A nanobody against a bacterial DUF493 protein, one mutant at a time

A lysine sits in a loop between two strands of this target, a bacterial DUF493 domain-containing protein, and in the starting model four nanobody side chains gathered around it. Every structure and every change in binding described here was computed, and none was measured.

Target sequence: MSPSGKEETPLEFPLECHFRIIAEDLQNMHFVIETVLMELGVHDPLEQSNTSAKGKYISFSVSTSVESLDKLNKIDKELRLIQGVKMVL

Starting nanobody: QVQLQESGGGLVQAGGSLRLSCAASGSIFNTVESGWYRQAPGKLRELVAAIDHGGSTEYADSVKGRFTISRDNAKNTVYLQMNSLKAEDTAVYYCNAEAYEDGEFTDYWGQGTQVTVSS

A model of the two together, with the target as the first chain:
């Protein structure tokens, strides 16, 4: 965490965000993630993509337009809290 | 091009201890899970211990209470502390890391380190 005084490129909203979600390949994981997204007002389709070589993990992705930094951070936080989700990128 | 290097194997008397290290030559920030597998002569490779991105651990029943997996992210290193070693623990131990990179899962394996437990 850097102290203040560094210049950052400001984010301009609305922002098109692509979330990648790495989770355990548990039964109903797609449904659970989709339900959380809907409760956050994200109605864009949740796509399932790859499974890990040992079959233990699965990736999902969703692209959505986000209206504020607060919303972006809330989506990220709520996805990370889902049981079985290991990474949100 | 991440490479995994195991160290710490060798010959030890039953009841003794060893600590295995697995150092990554590149960044492993995208690691979903890291772990240790072993293969004894005439047997299939089996999971010994795993640690996921969030730090949750998993152990084979045969090593629970005797082995501890840990990770030092600053050093890109995963450890296996092996206590109360038994002859049955004799095997080649392999480090493994599963990463998610550029939209794909990638599985990295070390070359293995021999652990031999003598009675």

Numbering runs sequentially along each chain rather than by an antibody scheme. That lysine, the target's Lys54, met the binder's Tyr37, Asn96, Glu98 and Asp107. The target's Lys56 and Lys86 also paired with acidic side chains, while its Ile22, Tyr57, Met87 and Leu89 offered a largely nonpolar strand surface to the binder's CDR loops. Each mutant was built on the current lead, at first the starting nanobody, and compared with it.

In terms of predicted binding, E98T/D107Q was neither a gain nor a loss. Both CDR3 acids had formed salt bridges with the target's Lys54. The nanobody now sat differently, with Thr98 against the target's Ile22 and Met87, and Gln107 against Met87 and Leu89. Given the new pose, the tie did not show that the bridges were dispensable.

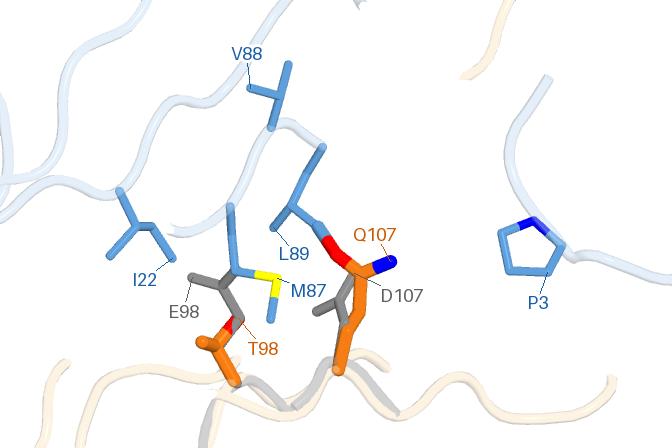
E98T/D107Q near the target's Ile22, Met87 and Leu89, with the old binder laid onto the new pose, old side chains gray, new ones orange and target residues blue. The close-ups each come from a single predicted structure, whose polar contacts are dashed; the discussion ignores those that don't recur across predictions.

Predicted binding after N96G/Y100I/F105D was sharply reduced. In CDR3, Asn96 had hydrogen-bonded to the target's Lys54, Tyr100 had covered Ile22, Ser59 and Leu89, and Phe105 had lain across Ile22, Asn50 to Ser52 and Tyr57 to Ser59. The mutant could not be placed reliably. Losing two rings and putting a charge on a sheltered surface were plausible causes.

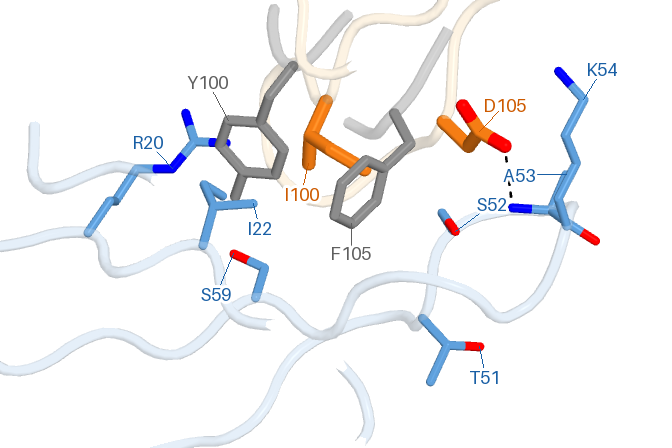
F105D and Y100I beside the target's Arg20, Ile22, Ser52 and Ser59.

With the current lead as the baseline, V32P/Y100N/D107N lowered predicted affinity. It replaced CDR1's Val32, which had rested on the target's Ile22, Tyr57 and Met87, along with the Tyr100 ring and the Asp107 charge facing Lys54. No dependable pose emerged to show which loss mattered.

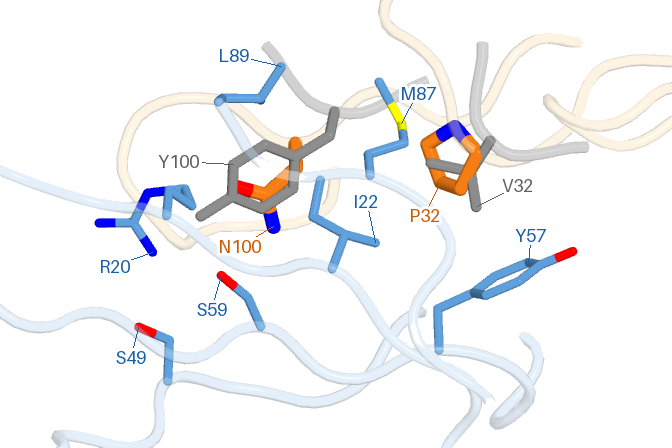
Y100N and V32P near the target's Ile22, Tyr57, Ser59 and Met87.

Per the model, H53N probably enhanced recognition of the target. The CDR2 histidine had leaned on the target's Met87, whereas asparagine lay against Lys86 and hydrogen-bonded to its backbone. The binder's Val32 also reached Lys86. A compact amide apparently suited this backbone group, and the mutant became the current lead.

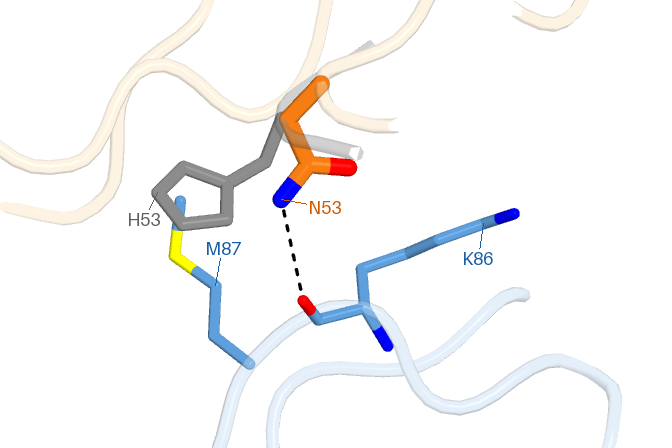
H53N beside the target's Lys86 and Met87.

N53K/Y100F was a step backward in modelled binding. Lys53 gave up the bond to the target's Lys86 backbone and rested on Met87. Phe100 stayed against Arg20, Ile22 and Ser59 but left Leu89 and, having no hydroxyl, lost the hydrogen bonds tyrosine made to Arg20 and Ser59 in this lead. The binder's Asn30 and Glu98 also lost contacts, with Met87 and Ser52 respectively. Either substitution could have been responsible.

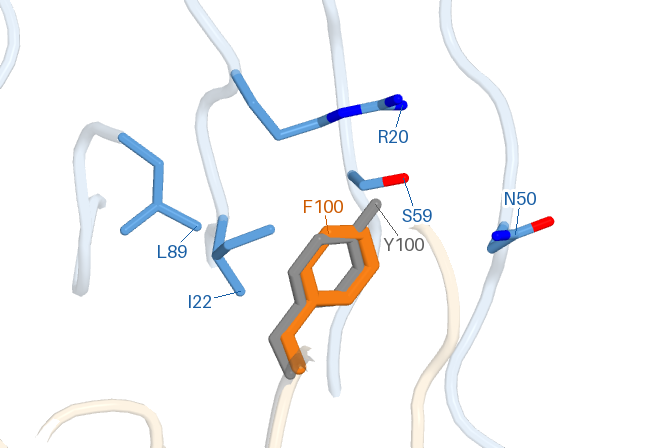
Y100F among the target's Arg20, Ile22, Ser59 and Leu89.

Computed binding after S34E appeared unchanged. Neither serine nor glutamate at this CDR1 position touched the target consistently, so the new charge had no obvious partner. The lead stayed as it was.

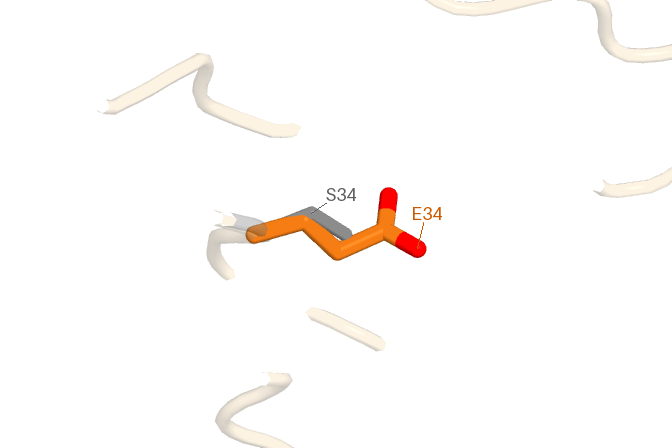
S34E, with no target residue close enough to be drawn.

Against the current lead, V32F/F105H lowered predicted affinity by a wide margin and left the pose uncertain. Phenylalanine may have been too bulky for Val32's place among the target's Ile22, Tyr57, Lys86 and Met87. The smaller, more polar histidine may also have been a poor stand-in for the broad Phe105 contact.

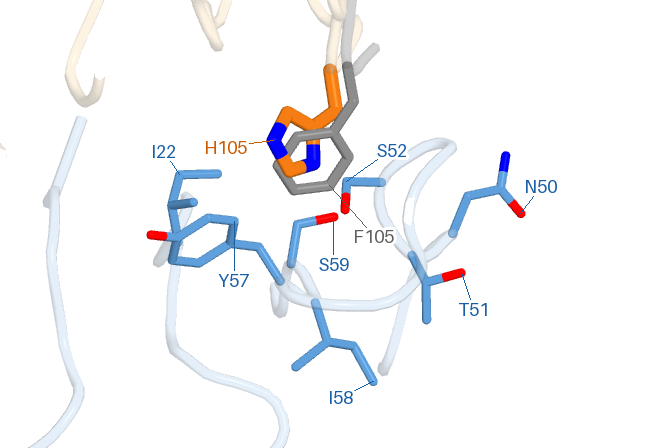
F105H near the target's Ile22, Asn50, Ser52, Tyr57 and Ser59.

The model suggested that V32I/T106V enhanced recognition. Ile32 met the same four target residues as valine, and the binder's Glu98 gained a contact with Tyr57. Position 106 in CDR3 had no consistent partner before or after. Isoleucine's extra carbon may have filled the space better, though neither substitution was tested alone. Both were carried forward.

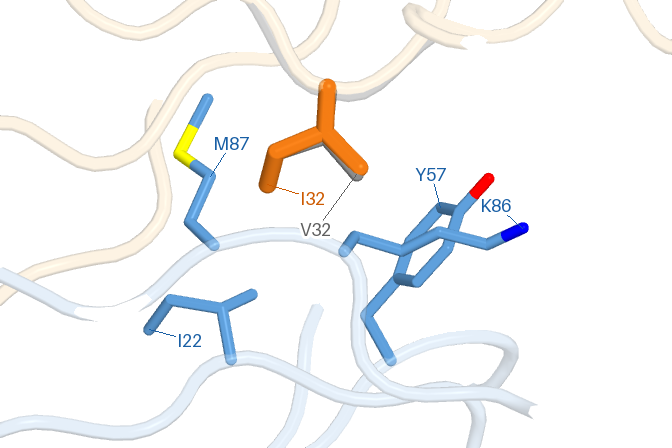
V32I among the target's Ile22, Tyr57, Lys86 and Met87.

For predicted binding, E33D/G103V/F105P was a long step backward. In CDR1, the shorter Asp33 kept its salt bridge to the target's Lys56 and hydrogen bond to Tyr57, but no longer lay along Lys56. In CDR3, Val103 lost glycine's backbone bond to Asn50 and only grazed Arg20, while Pro105 retained just Thr51 and Ser52. The binder's Glu98 and Tyr100 shed contacts too, suggesting that the whole loop had loosened.

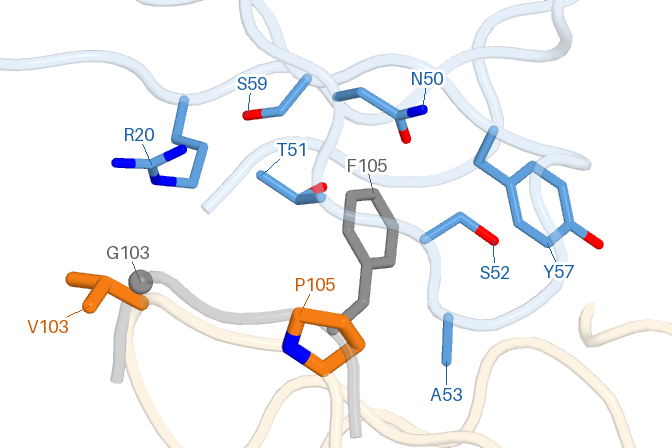
F105P and G103V near the target's Arg20, Asn50, Thr51 and Ser52.

Modelled binding after Y100L was greatly reduced. Leucine still touched the target's Arg20 and Ile22, but exchanged Ser59 for Leu89. This lone substitution suggested that hydrophobicity was not enough, and that the site preferred a flat ring reaching Ser59.

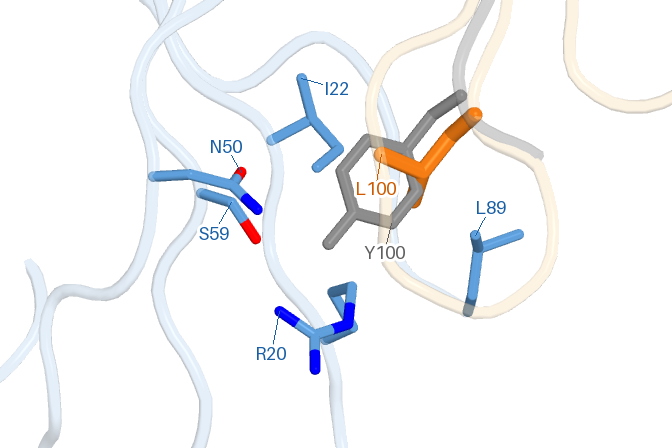
Y100L among the target's Arg20, Ile22, Ser59 and Leu89.

Relative to the current lead, T31I/S34E/E101Q raised predicted affinity. Position 31 in CDR1 only brushed the target's Met87, as threonine or isoleucine, and position 34 and CDR3's position 101 had no lasting contact either way. The contacts did not explain the gain. S34E had been neutral alone in an earlier lead, but all three were kept.

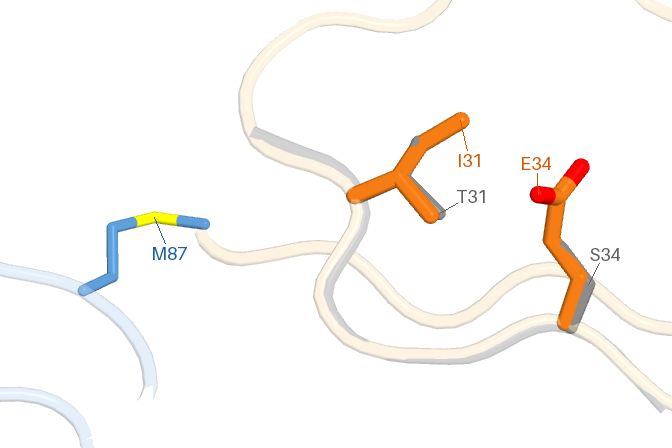
T31I and S34E, with the target's Met87.

According to the model, Y100I probably impaired recognition severely. Isoleucine touched the target's Ile22 and Leu89 but lost Arg20 and Ser59, and the binder's Asn30 slipped off Leu89. Like leucine, it seemed unable to span the surface the ring had covered.

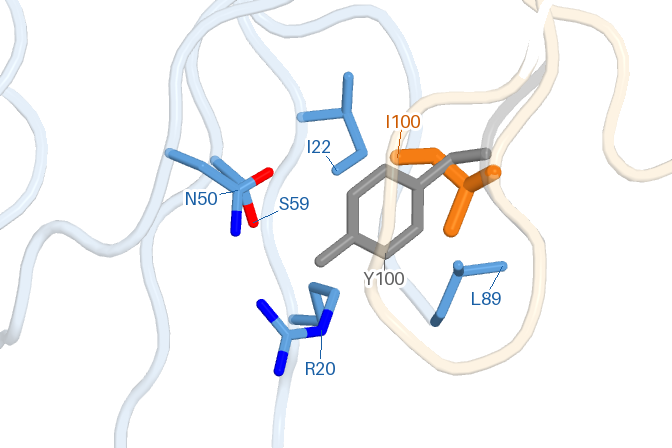
Y100I among the target's Arg20, Ile22, Ser59 and Leu89.

In computed binding, I32G/N53Q/N96Q fell far behind the current lead, with no trustworthy pose. Glycine removed the side chain that had met the target's Ile22, Tyr57 and Lys86. The glutamines lengthened two amides that had bonded to the Lys86 backbone and to Lys54, and may have overshot those partners.

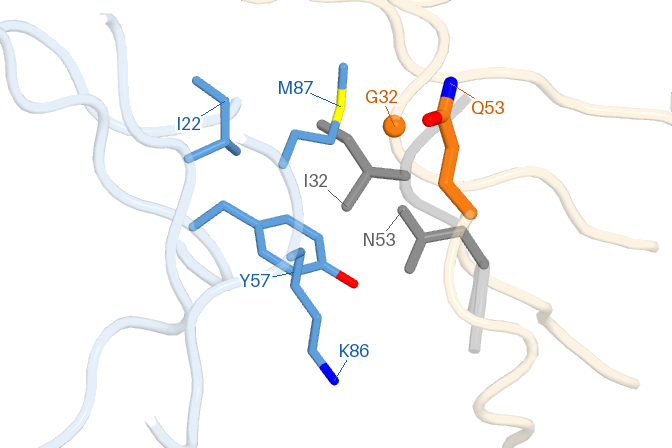
I32G and N53Q near the target's Ile22, Tyr57, Lys86 and Met87.

Binding after N96E/G103D/E104S was predicted to be reduced. Glu96 turned a hydrogen bond with the target's Lys54 into a salt bridge, and Asp103 added one with Arg20 while keeping the backbone bond to Asn50. Position 104 still only skimmed Asn50. Meanwhile the binder's Asn30 lost Met87 and Leu89. That loss, or crowding a third acid around Lys54, may have outweighed the new bridges.

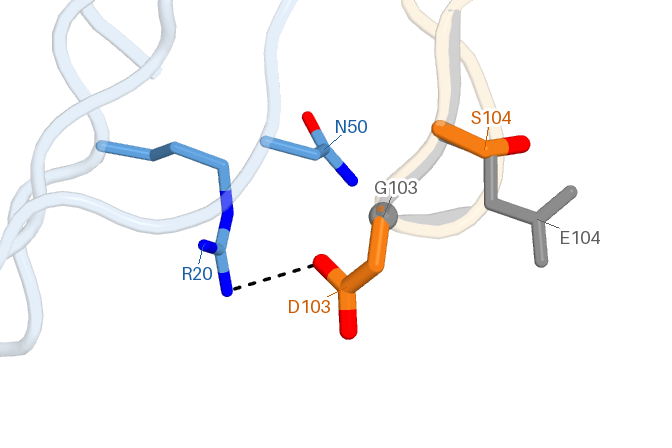
G103D and E104S beside the target's Arg20 and Asn50.

Compared with the current lead, N30S/D52W/D107L lowered expected affinity steeply and gave no reliable pose. CDR1's Asn30 had rested on the target's Met87 and Leu89, CDR2's Asp52 had bridged to Lys86, and Asp107 to Lys54. Replacing Asp52 removed a like charge near the target's Glu24, but trading two salt bridges for bulky nonpolar groups plausibly cost more.

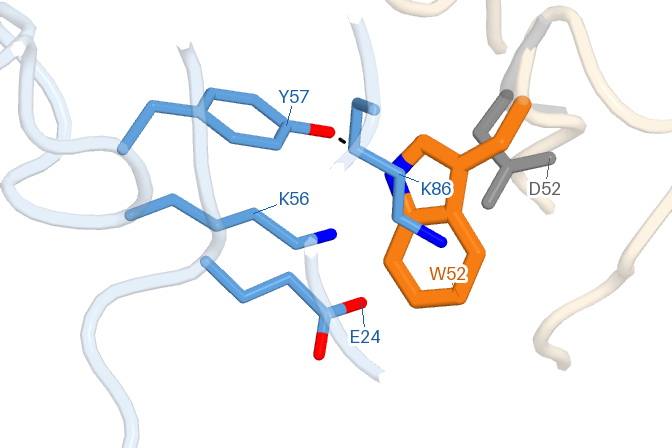
D52W near the target's Glu24, Lys56, Tyr57 and Lys86.

The model indicated that E58L/D102N/D107R probably did heavy damage to recognition. Leu58 in CDR2 lost the salt bridge to the target's Lys56, position 102 remained without a partner, and Arg107 set a positive charge beside Lys54. The binder's Tyr37 and Asn96 also let go of Lys54, and Glu33 stopped lying along Lys56. Charge mismatch with this lysine-bearing loop was the likely explanation.

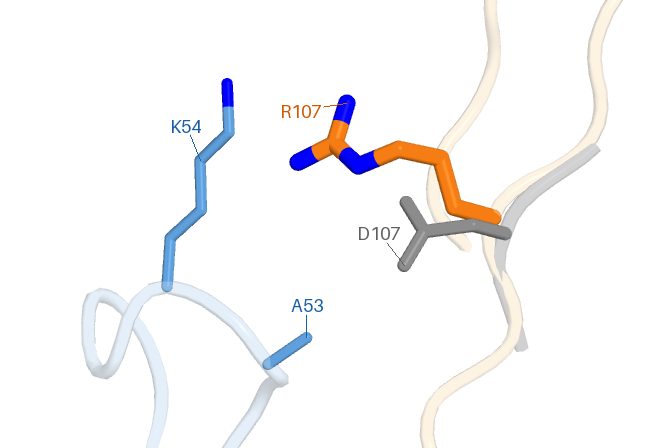
D107R beside the target's Ala53 and Lys54.

In terms of predicted binding, N53H was a step backward. The restored histidine lost the hydrogen bond to the target's Lys86 backbone and found no stable replacement. This reversal supported asparagine's advantage in a second background.

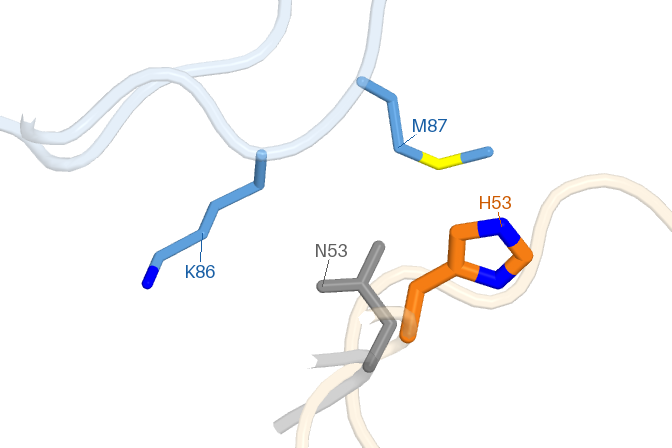
N53H beside the target's Lys86 and Met87.

Computed binding after Y100W looked about the same. Tryptophan kept the target's Arg20, Ile22 and Ser59 and added Asn50 and Leu89. An aromatic ring seemed to meet the need here, with no evident reward for extra area, and tyrosine stayed.

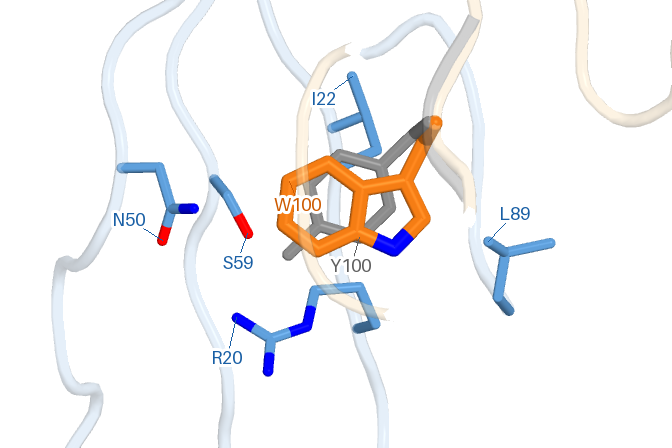
Y100W among the target's Arg20, Ile22, Asn50, Ser59 and Leu89.

With the current lead as the baseline, D102R kept predicted affinity level. Neither side chain at this CDR3 position engaged the target consistently, which probably explained why reversing the charge was tolerated. It was not carried forward.

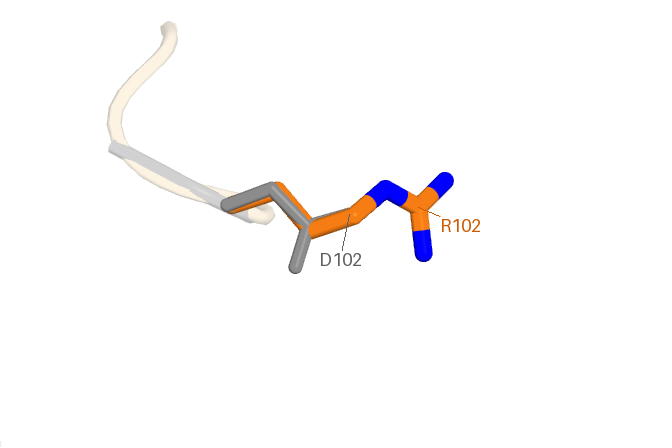
D102R, with no target residue close enough to be drawn.

The best design overall carried T31I/V32I/S34E/H53N/E101Q/T106V. It was predicted to bind far better than the starting nanobody, with a confidently modelled interface.

Final nanobody: QVQLQESGGGLVQAGGSLRLSCAASGSIFNIIEEGWYRQAPGKLRELVAAIDNGGSTEYADSVKGRFTISRDNAKNTVYLQMNSLKAEDTAVYYCNAEAYQDGEFVDYWGQGTQVTVSS

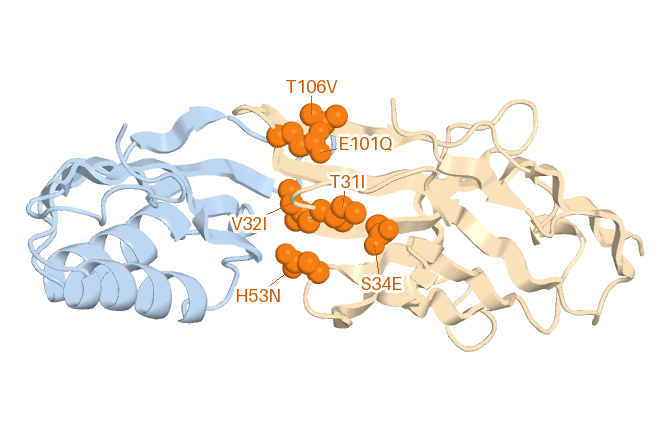
The final complex, with the target pale blue, the binder pale orange and side chains that differ from the start as orange spheres.

For this target, the predictions favored two aromatic side chains in CDR3: tyrosine or tryptophan at 100, spanning the target's Arg20, Ile22 and Ser59, and phenylalanine at 105, lying between Ile22, Asn50 to Ser52 and Tyr57 to Ser59. They favored asparagine at binder position 53 for the target's Lys86 backbone, and a branched nonpolar residue such as isoleucine at 32 against Ile22 and Tyr57. The evidence for 32 and 105 came only from combined substitutions.

Around that core, the favored design matched the target's lysines with acids: Glu98 and Asp107 for Lys54, helped by Asn96 and Tyr37, then Glu33 and Glu58 for Lys56, and Asp52 for Lys86. It also kept the binder's Gly103 bonded to Asn50 and its Asn30 against Met87 and Leu89. The models argued against leucine or isoleucine at 100 and histidine at 53 and, less directly, against replacing Phe105, putting a positive charge beside the target's Lys54, or assuming that more salt bridges would raise predicted affinity.